Changes to a nanobody against ribosomal protein bL21

The target is large ribosomal subunit protein bL21 from Picosynechococcus sp.

Target sequence: MSYAIIETGGKQVRVEPGRFYDIERLDVDVDGNHTIEKVLLISDDNGVTVGQPYIDGATVEGTVVDQRRAKKVLVYKMLPKKKTRKKRGHRQYFTRFMIDSIKVGGNVVAAKADA

Starting nanobody, numbered sequentially rather than by an antibody scheme: AVQLQASGGGFVQPGGSLRLSCAASGFTFSDYSMGWFRQAPGKEREFVSYIFANIDFTYYADSVKGRFTISRDNSKNTVYLQMNSLRAEDTATYYCAKPDGTVRLKTATGDLYWGQGTQVTVSS

A model of the two together, with the target as the first chain:
């Protein structure tokens, strides 16, 4: 099974074509296409390719499936020493992103199956 | 000029451990990912481990995963390979390598600069 390791939102994510992943928010409307250029590693039937740190000419193409706001996370953990900060609700935003294909130099290395 | 000097090889019994070092000079070490490769007599050079520059990510060949650990110390311009639970099939000359670009790990092809190797022999 072919896959890539990409960097998005400062994190490394292993992705396979035909699967969706919840990643750091992208400023792209639902059903919009997006190209990830920070590709660290590609594994295919012929082996593994790595970059330094990114593979030259590699991209991961995908489509935004949903733009979601996580449930409010209530932070109860206070620092032991006295602080003046107020407790605040925090929402994490994420993008549900379908992986359509992995490309190198414009050539498709792996793609989701056609329906 | 780029120089890579691997050291720390030797003779060890199966199940033993060795730590290899690769001292680097002639480039800004912290900007470059580094790899370890090995070659047994009569065989092609094969991938062992890779550590990315400027991110906390490492990658290992399946044959060594869980037994070998790659690390680096940018203050000493050195990459390390800790080899535990050594097996006879780990016997090889070990090389460190500096990529200048994209590398195909299985065939050890791409823009790679190779250091001199260090011999590891695992035998009873």
């Amino acid at each position: 099974m072919s896959y890539a390791i990409i960097e998005t939102g400062g994190k490394q994510v292993r992705v396979e074509p035909g699967r969706f992943y919840d990643i750091e928010r992208l400023d792209v409307d639902v059903d919009g296409n997006h190209t990830i250029e920070k590709v660290l590693l590609i594994s295919d039937d012929n082996g593994v390719t790595v970059g330094q740190p990114y593979i030259d000419g590699a991209t991961v193409e995908g489509t935004v499936v949903d733009q979601r706001r996580a449930k409010k996370v209530l932070v109860y953990k206070m620092l032991p020493k006295k602080k003046t900060r107020k407790k605040r609700g925090h929402r994490q935003y994420f993008t549900r992103f379908m992986i359509d294909s992995i490309k190198v130099g414009g050539n498709v290395v792996a793609a989701k199956a056609d329906a | 000029a780029v120089q890579l000097q691997a050291s720390g090889g030797g003779f060890v019994q199966p199940g033993g451990s060795l730590r290899l070092s690769c001292a680097a000079s002639g480039f800004t070490f912290s900007d470059y990912s580094m790899g370890w490769f090995r070659q047994a007599p009569g065989k092609e050079r094969e991938f062992v481990s890779y550590i990315f520059a400027n991110i906390d990510f490492t990658y290992y060949a399946d044959s060594v995963k869980g037994r070998f650990t790659i690390s680096r110390d940018n203050s000493k311009n050195t990459v390390y390979l800790q080899m535990n639970s050594l097996r006879a099939e780990d016997t090889a000359t070990y090389y460190c390598a500096k990529p200048d670009g994209t590398v195909r790990l299985k065939t050890a092809t791409g823009d790679l600069y190779w250091g001199q190797g260090t011999q590891v022999t695992v035998s009873s």

All structures and binding effects described here are computed predictions, not measurements.

Trial 1. The starting nanobody, the current lead, receives p.Tyr50Ser/Tyr59Ile/Val103Leu. In CDR2, Tyr50 rests on target Val50 and hydrogen-bonds to the target's Gly51 backbone, while Tyr59 covers target Leu41 and Val48. In CDR3, Val103 pairs backbones with target Val50. The changes greatly weaken predicted binding, leaving no reliable pose. Removing two rings from a hydrophobic surface is one plausible cause.

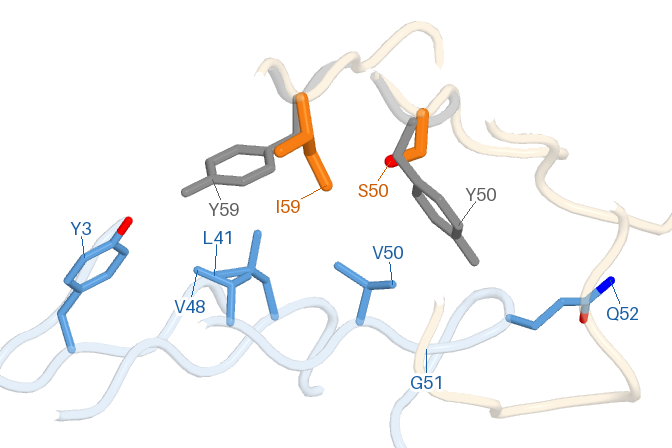
Binder p.Tyr59Ile/Tyr50Ser is overlaid on the earlier pose near target Leu41, Val48 and Val50, with old side chains gray, new ones orange and target residues blue. These views use one predicted model apiece and draw its polar contacts as dashes; the text goes by what most predictions agree on, which may be fewer bonds.

Trial 2. In p.Ser33Asn/Pro99Ala/Thr102Asn, CDR1's Ser33 skims the target's Gly51–Pro53 loop, Pro99 leans on target Gln52, and Thr102 meets target Ile55 and hydrogen-bonds to the target's Asp56 backbone. With these changes, predicted binding would probably stay about the same, so the current lead stands. Asn33 hydrogen-bonds to target Gly51 and Gln52, and Asn102 adds packing against target Asp56, but Ala99 makes little contact. Gains and losses may cancel.

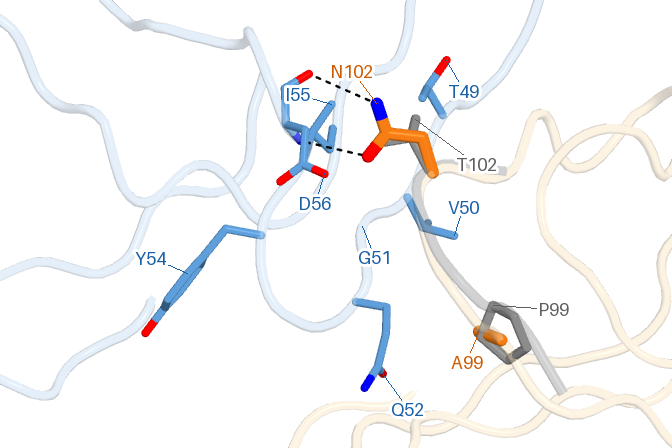
Binder p.Thr102Asn/Pro99Ala is shown with target Gln52, Ile55 and Asp56.

Trial 3. The set p.Ser33Asn/Ile55Gly/Pro99Ala/Arg104Lys repeats two changes and replaces binder Ile55, which touches target Leu40. Arg104 forms a salt bridge with target Asp44, contacts target Asn46 and hydrogen-bonds to target Thr49. Against the current lead, the prediction is roughly a tie, and nothing carries forward. Gly55 and Lys104 contribute little contact; Asn33's hydrogen bonds and new packing between binder Phe52 and target Gln12 may compensate.

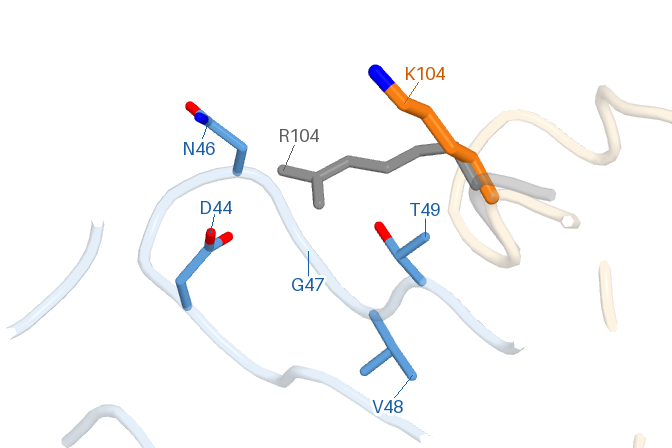
Binder p.Arg104Lys is shown with target Asp44, Asn46 and Thr49.

Trial 4. The changes p.Ser33Ala/Tyr50Arg/Pro99Ser/Thr102Ser replace residues lying along the target's Val50–Asp56 stretch. They are a large predicted loss for binding. The nanobody can no longer be placed confidently, perhaps because charged Arg50 suits the hydrophobic target Val50 poorly, though any of the four could contribute.

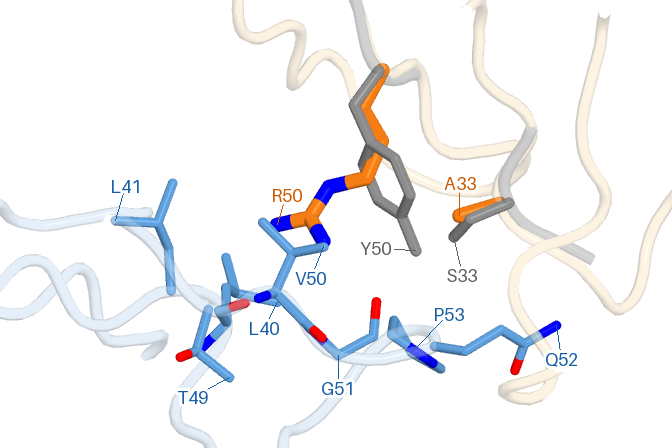
Binder p.Tyr50Arg/Ser33Ala is overlaid on the earlier pose near target Val50, Gly51 and Gln52.

Trial 5. The set p.Ser33Asp/Tyr50Ser/Gly101Gln/Val103Trp revisits the contacts around target Val50 and Gly51, and includes Gly101, which brushes target Val50, Gln52 and Asp56. Should the binder carry it, affinity is expected to fall sharply. No dependable pose emerges. Losing the ring at binder position 50 or crowding CDR3 with larger side chains could each be responsible.

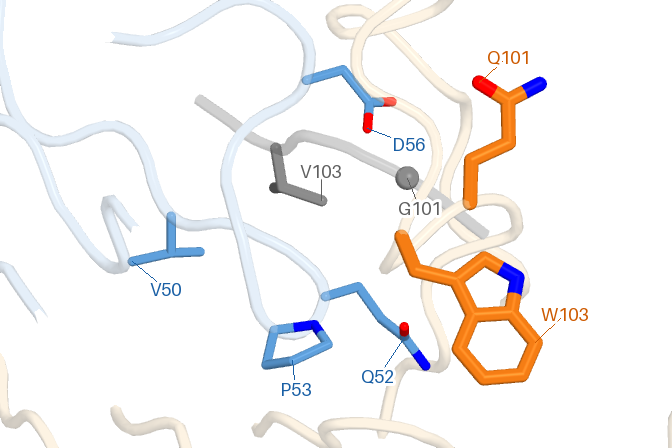
Binder p.Val103Trp/Gly101Gln is overlaid on the earlier pose near target Val50, Gln52 and Asp56.

Trial 6. In p.Ser33Gly/Ala53Ser/Pro99Ala, Ser33 and Ala53 lightly touch the target loop around Pro53, while Pro99 rests on target Gln52. The changes weaken predicted binding. All three replacements only graze target Gln52, and binder Tyr50 loses its hydrogen bond. Unlike in trials 2 and 3, there is no Asn33 that might offset the losses.

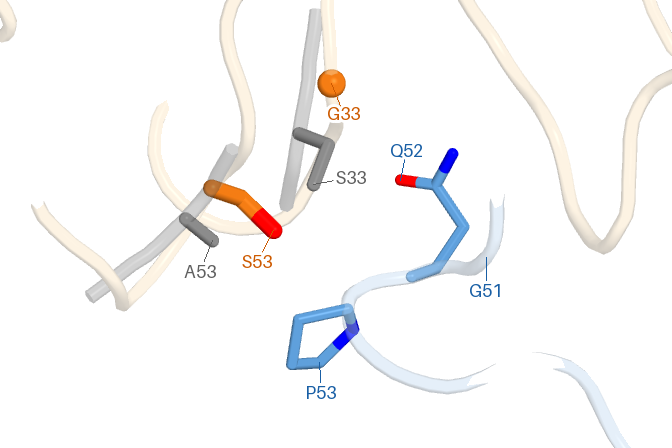
Binder p.Ser33Gly/Ala53Ser is shown with target Gly51, Gln52 and Pro53.

Trial 7. The changes p.Asp31Ala/Tyr32Gly/Tyr59Phe involve Asp31's backbone hydrogen bond to target Gln52, Tyr32's packing there, and Tyr59's contact with target Leu41 and Val48. If they were made, modelled binding would probably be compromised. Phe59 keeps its partners, but Ala31 and Gly32 scarcely reach target Gln52, suggesting that the cost lies in CDR1.

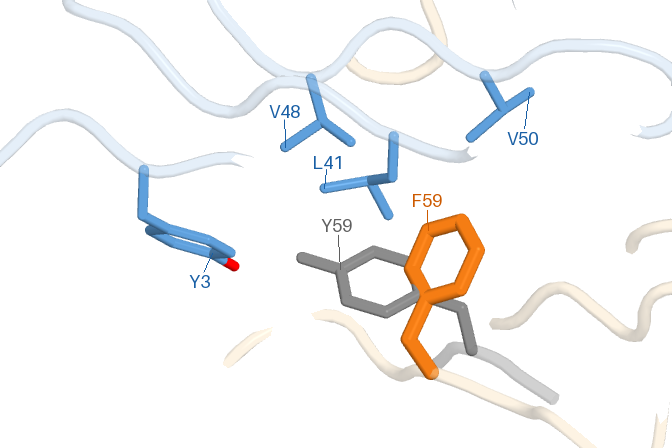
Binder p.Tyr59Phe is shown with target Leu41 and Val48.

Trial 8. In p.Phe52Leu/Gly101Asn/Thr102Asp, Phe52 spans target Leu40, Val50 and Pro53, Gly101 skirts target Gln52, and Thr102 holds target Ile55 and Asp56. The predicted advantage goes to the current lead. Asp102 preserves threonine's contacts and Asn101 stays marginal, but Leu52 merely brushes target Val50. Leucine probably cannot cover this patch as a broad ring does.

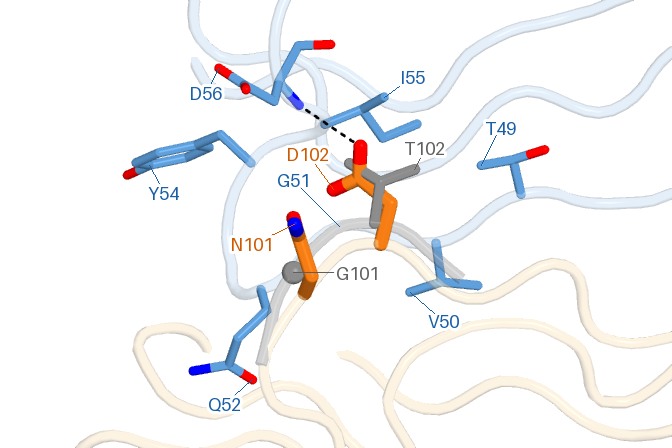
Binder p.Thr102Asp/Gly101Asn is shown with target Gln52, Ile55 and Asp56.

Trial 9. The set p.Asp31Thr/Ala53Phe/Gly101Asp replaces Asp31, bonded through its backbone to target Gln52, and two small residues at the edge of target Pro53 and Asp56. It is a predicted loss for binding. Thr31 keeps the bond and Phe53 gains packing on target Gln52 and Pro53, but Asp101 sits near target Asp56. Repulsion between these acids may outweigh the added contact.

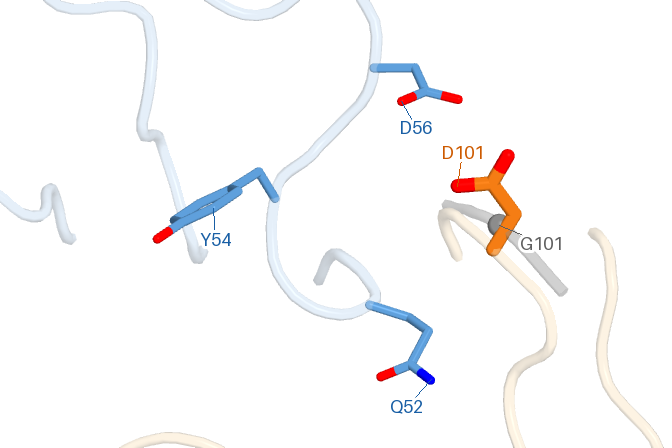
Binder p.Gly101Asp is shown with target Gln52, Tyr54 and Asp56.

Trial 10. The changes p.Ser33Asn/Ile55Gly/Arg104Asn return to residues facing target Gly51, Leu40 and Asp44, respectively. Should the binder carry them, its computed affinity will fall. Asn33 makes its loop bonds, but Gly55 loses contact and Asn104 trades the salt bridge for a hydrogen bond to the target's Asn46 backbone. Comparison with trial 3 hints that positive charge helps in this setting, although binder position 99 also differs.

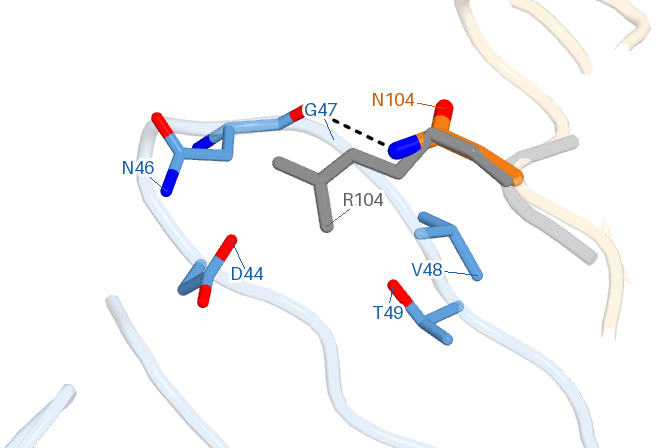
Binder p.Arg104Asn is shown with target Asp44, Asn46 and Thr49.

Trial 11. In p.Ser33Asn/Tyr50Phe/Thr102Asn, Ser33 skims the target loop, Tyr50 engages target Val50 and Gly51, and Thr102 meets target Ile55 and Asp56. The changes improve predicted binding, and this variant becomes the current lead. Phe50 still covers target Val50, Asn33 bonds to target Gly51 and Gln52, and Asn102 adds packing on target Asp56. Asn33 may take over the job of tyrosine's hydroxyl, but trial 2 also lacks Pro99, so Phe50 alone cannot be credited.

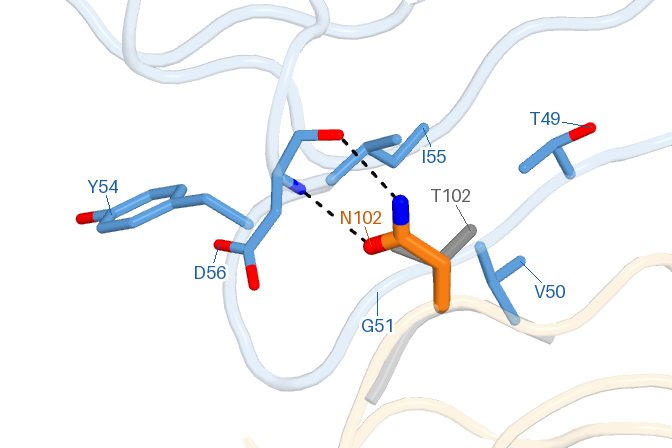
Binder p.Thr102Asn is shown with target Ile55 and Asp56.

Trial 12. In p.Phe50Tyr/Asn54Arg/Pro99Ala/Ala108Asn, Phe50 covers target Val50, Asn54 grazes target Glu7 and Pro53, Pro99 now only brushes target Gln52, and Ala108 has no stable partner. With these changes, predicted binding would probably be severely compromised. Arg54 settles against target Pro53 and little else shifts, so the contacts do not explain the drop.

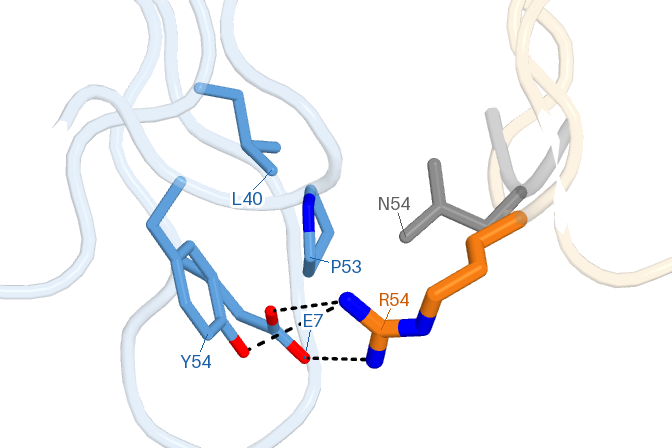
Binder p.Asn54Arg is shown with target Glu7, Leu40 and Pro53.

Trial 13. The set p.Phe50Ile/Ile55Ala/Gly101Tyr/Arg104Trp replaces Phe50 on target Val50, binder Ile55 on target Gln12 and Leu40, and two CDR3 residues in light contact near target Gln52 and Thr49. Against this variant, the current lead has a large predicted advantage. No trustworthy pose remains, possibly because CDR2 loses packing while CDR3 gains too much bulk.

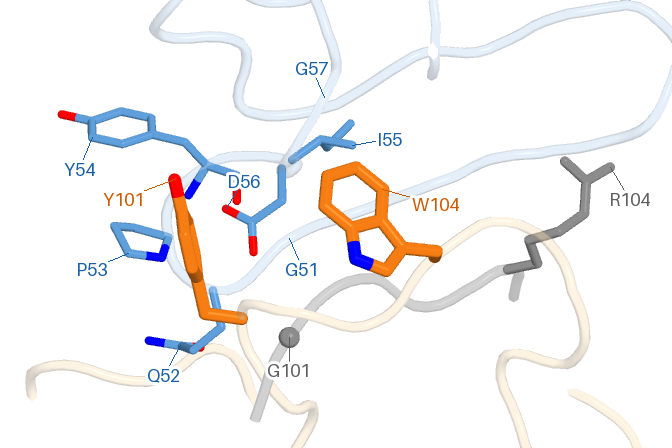
Binder p.Arg104Trp/Gly101Tyr is overlaid on the earlier pose near target Gln52, Tyr54 and Asp56.

Trial 14. In p.Phe57Leu/Arg104Asp/Lys106Met, Phe57 lies against target Ile5 and Leu41, while both basic residues only skim the region of target Asn46 and Val48. The set is a predicted gain for binding and joins the current lead. Leu57 retains target Ile5, Asp104 stays peripheral, and Met106 nestles against target Gly47 and Val48. Methionine's nonpolar packing may drive the gain, and Arg104, already without its salt bridge, is probably cheap to replace.

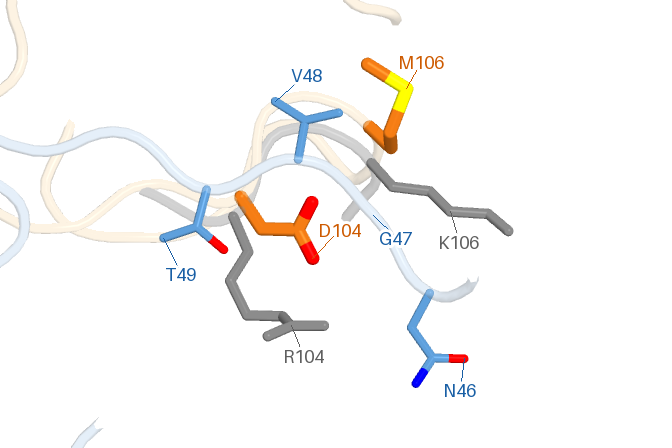
Binder p.Arg104Asp/Lys106Met is shown with target Asn46, Gly47 and Val48.

Trial 15. The changes p.Ile55Ala/Pro99Leu/Val103Trp affect binder Ile55 on target Gln12 and Leu40, Pro99 on target Gln52, and Val103's backbone pairing with target Val50. Should the binder carry them, its expected affinity will fall steeply. The pose becomes uncertain, as in trial 5, which also contains Trp103. That bulky ring may obstruct strand pairing, though it is never tested alone.

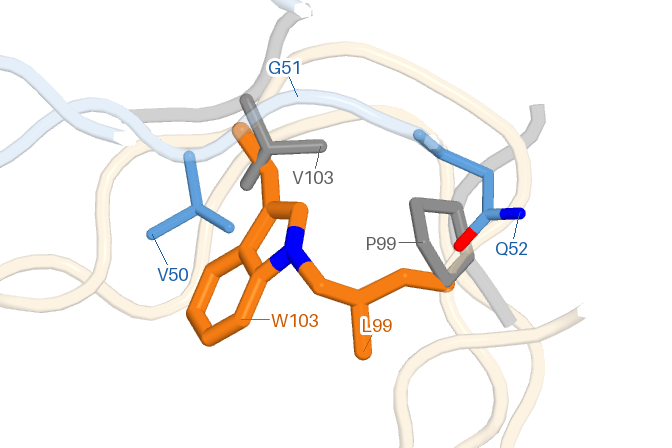
Binder p.Val103Trp/Pro99Leu is shown with target Val50, Gly51 and Gln52.

Trial 16. The set p.Asp31Arg/Tyr32Asn/Asn33Arg replaces the CDR1 residues around target Gln52, including Asn33, which also bonds to target Gly51. It greatly weakens predicted binding, and no convincing arrangement is found. Two long arginines and the loss of a ring probably spoil the close fit to this loop.

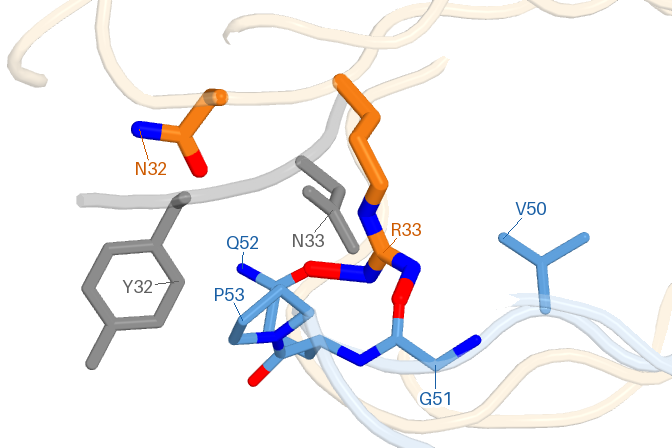
Binder p.Asn33Arg/Tyr32Asn is shown with target Gly51, Gln52 and Pro53.

Trial 17. In p.Asp31Thr/Ile55Gly/Asp56Gly/Asp104Lys, Asp31 bonds to target Gln52, binder Ile55 covers target Gln12 and Leu40, binder Asp56 has no lasting contact, and Asp104 skims target Asn46–Val48. With these changes, predicted binding would probably be improved, so they enter the current lead. Thr31 keeps the backbone bond and Lys104 hydrogen-bonds to target Thr49. Gly55 gives up packing, but binder Asn54 now bonds to target Glu7 and rests on target Leu40. The paired glycines may let CDR2 resettle, since Gly55 without Gly56 brings no gain in trials 3 and 10. Removing three acidic residues may also help.

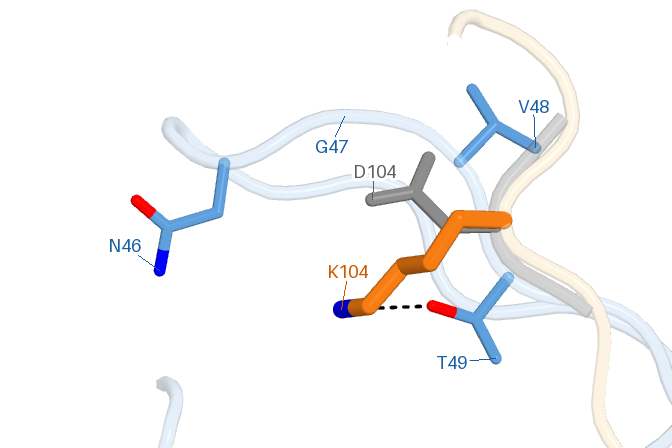
Binder p.Asp104Lys is shown with target Asn46, Val48 and Thr49.

The best design overall accumulates the changes of trials 11, 14 and 17. It has a confidently modelled interface and is predicted to bind far better than the start.

Final sequence: AVQLQASGGGFVQPGGSLRLSCAASGFTFSTYNMGWFRQAPGKEREFVSFIFANGGLTYYADSVKGRFTISRDNSKNTVYLQMNSLRAEDTATYYCAKPDGNVKLMTATGDLYWGQGTQVTVSS

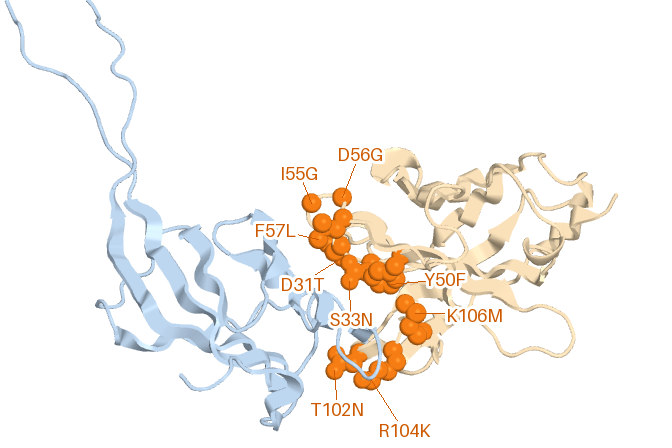
The final complex shows the target in pale blue and the binder in pale orange, with side chains that differ from the start as orange spheres.

The predictions favor a binder that pairs with the target's Val48–Val50 strand through the backbones of Val103 and Leu105, then covers the adjoining hydrophobic surface. That means aromatic rings at binder positions 50, 52 and 59 over target Leu40, Leu41, Val48 and Val50, flanked by nonpolar binder residues Leu57 and Met106.

Along the target's Gly51–Asp56 loop, they favor compact hydrogen-bonding side chains, binder Asn33 and Asn102, with Tyr32 and Pro99 against target Gln52. At the edges, binder Asn54 followed by two glycines reaches target Glu7, and binder Lys104 reaches target Thr49, although either charge can be tolerated at position 104.

Because the changes come in groups, the cautions are inferences. The predictions argue against nonaromatic residues at binder positions 50 and 52, losing the ring at 32, arginine at 33 or 54, bulk at 101 or 103, and an acid at 101 beside target Asp56.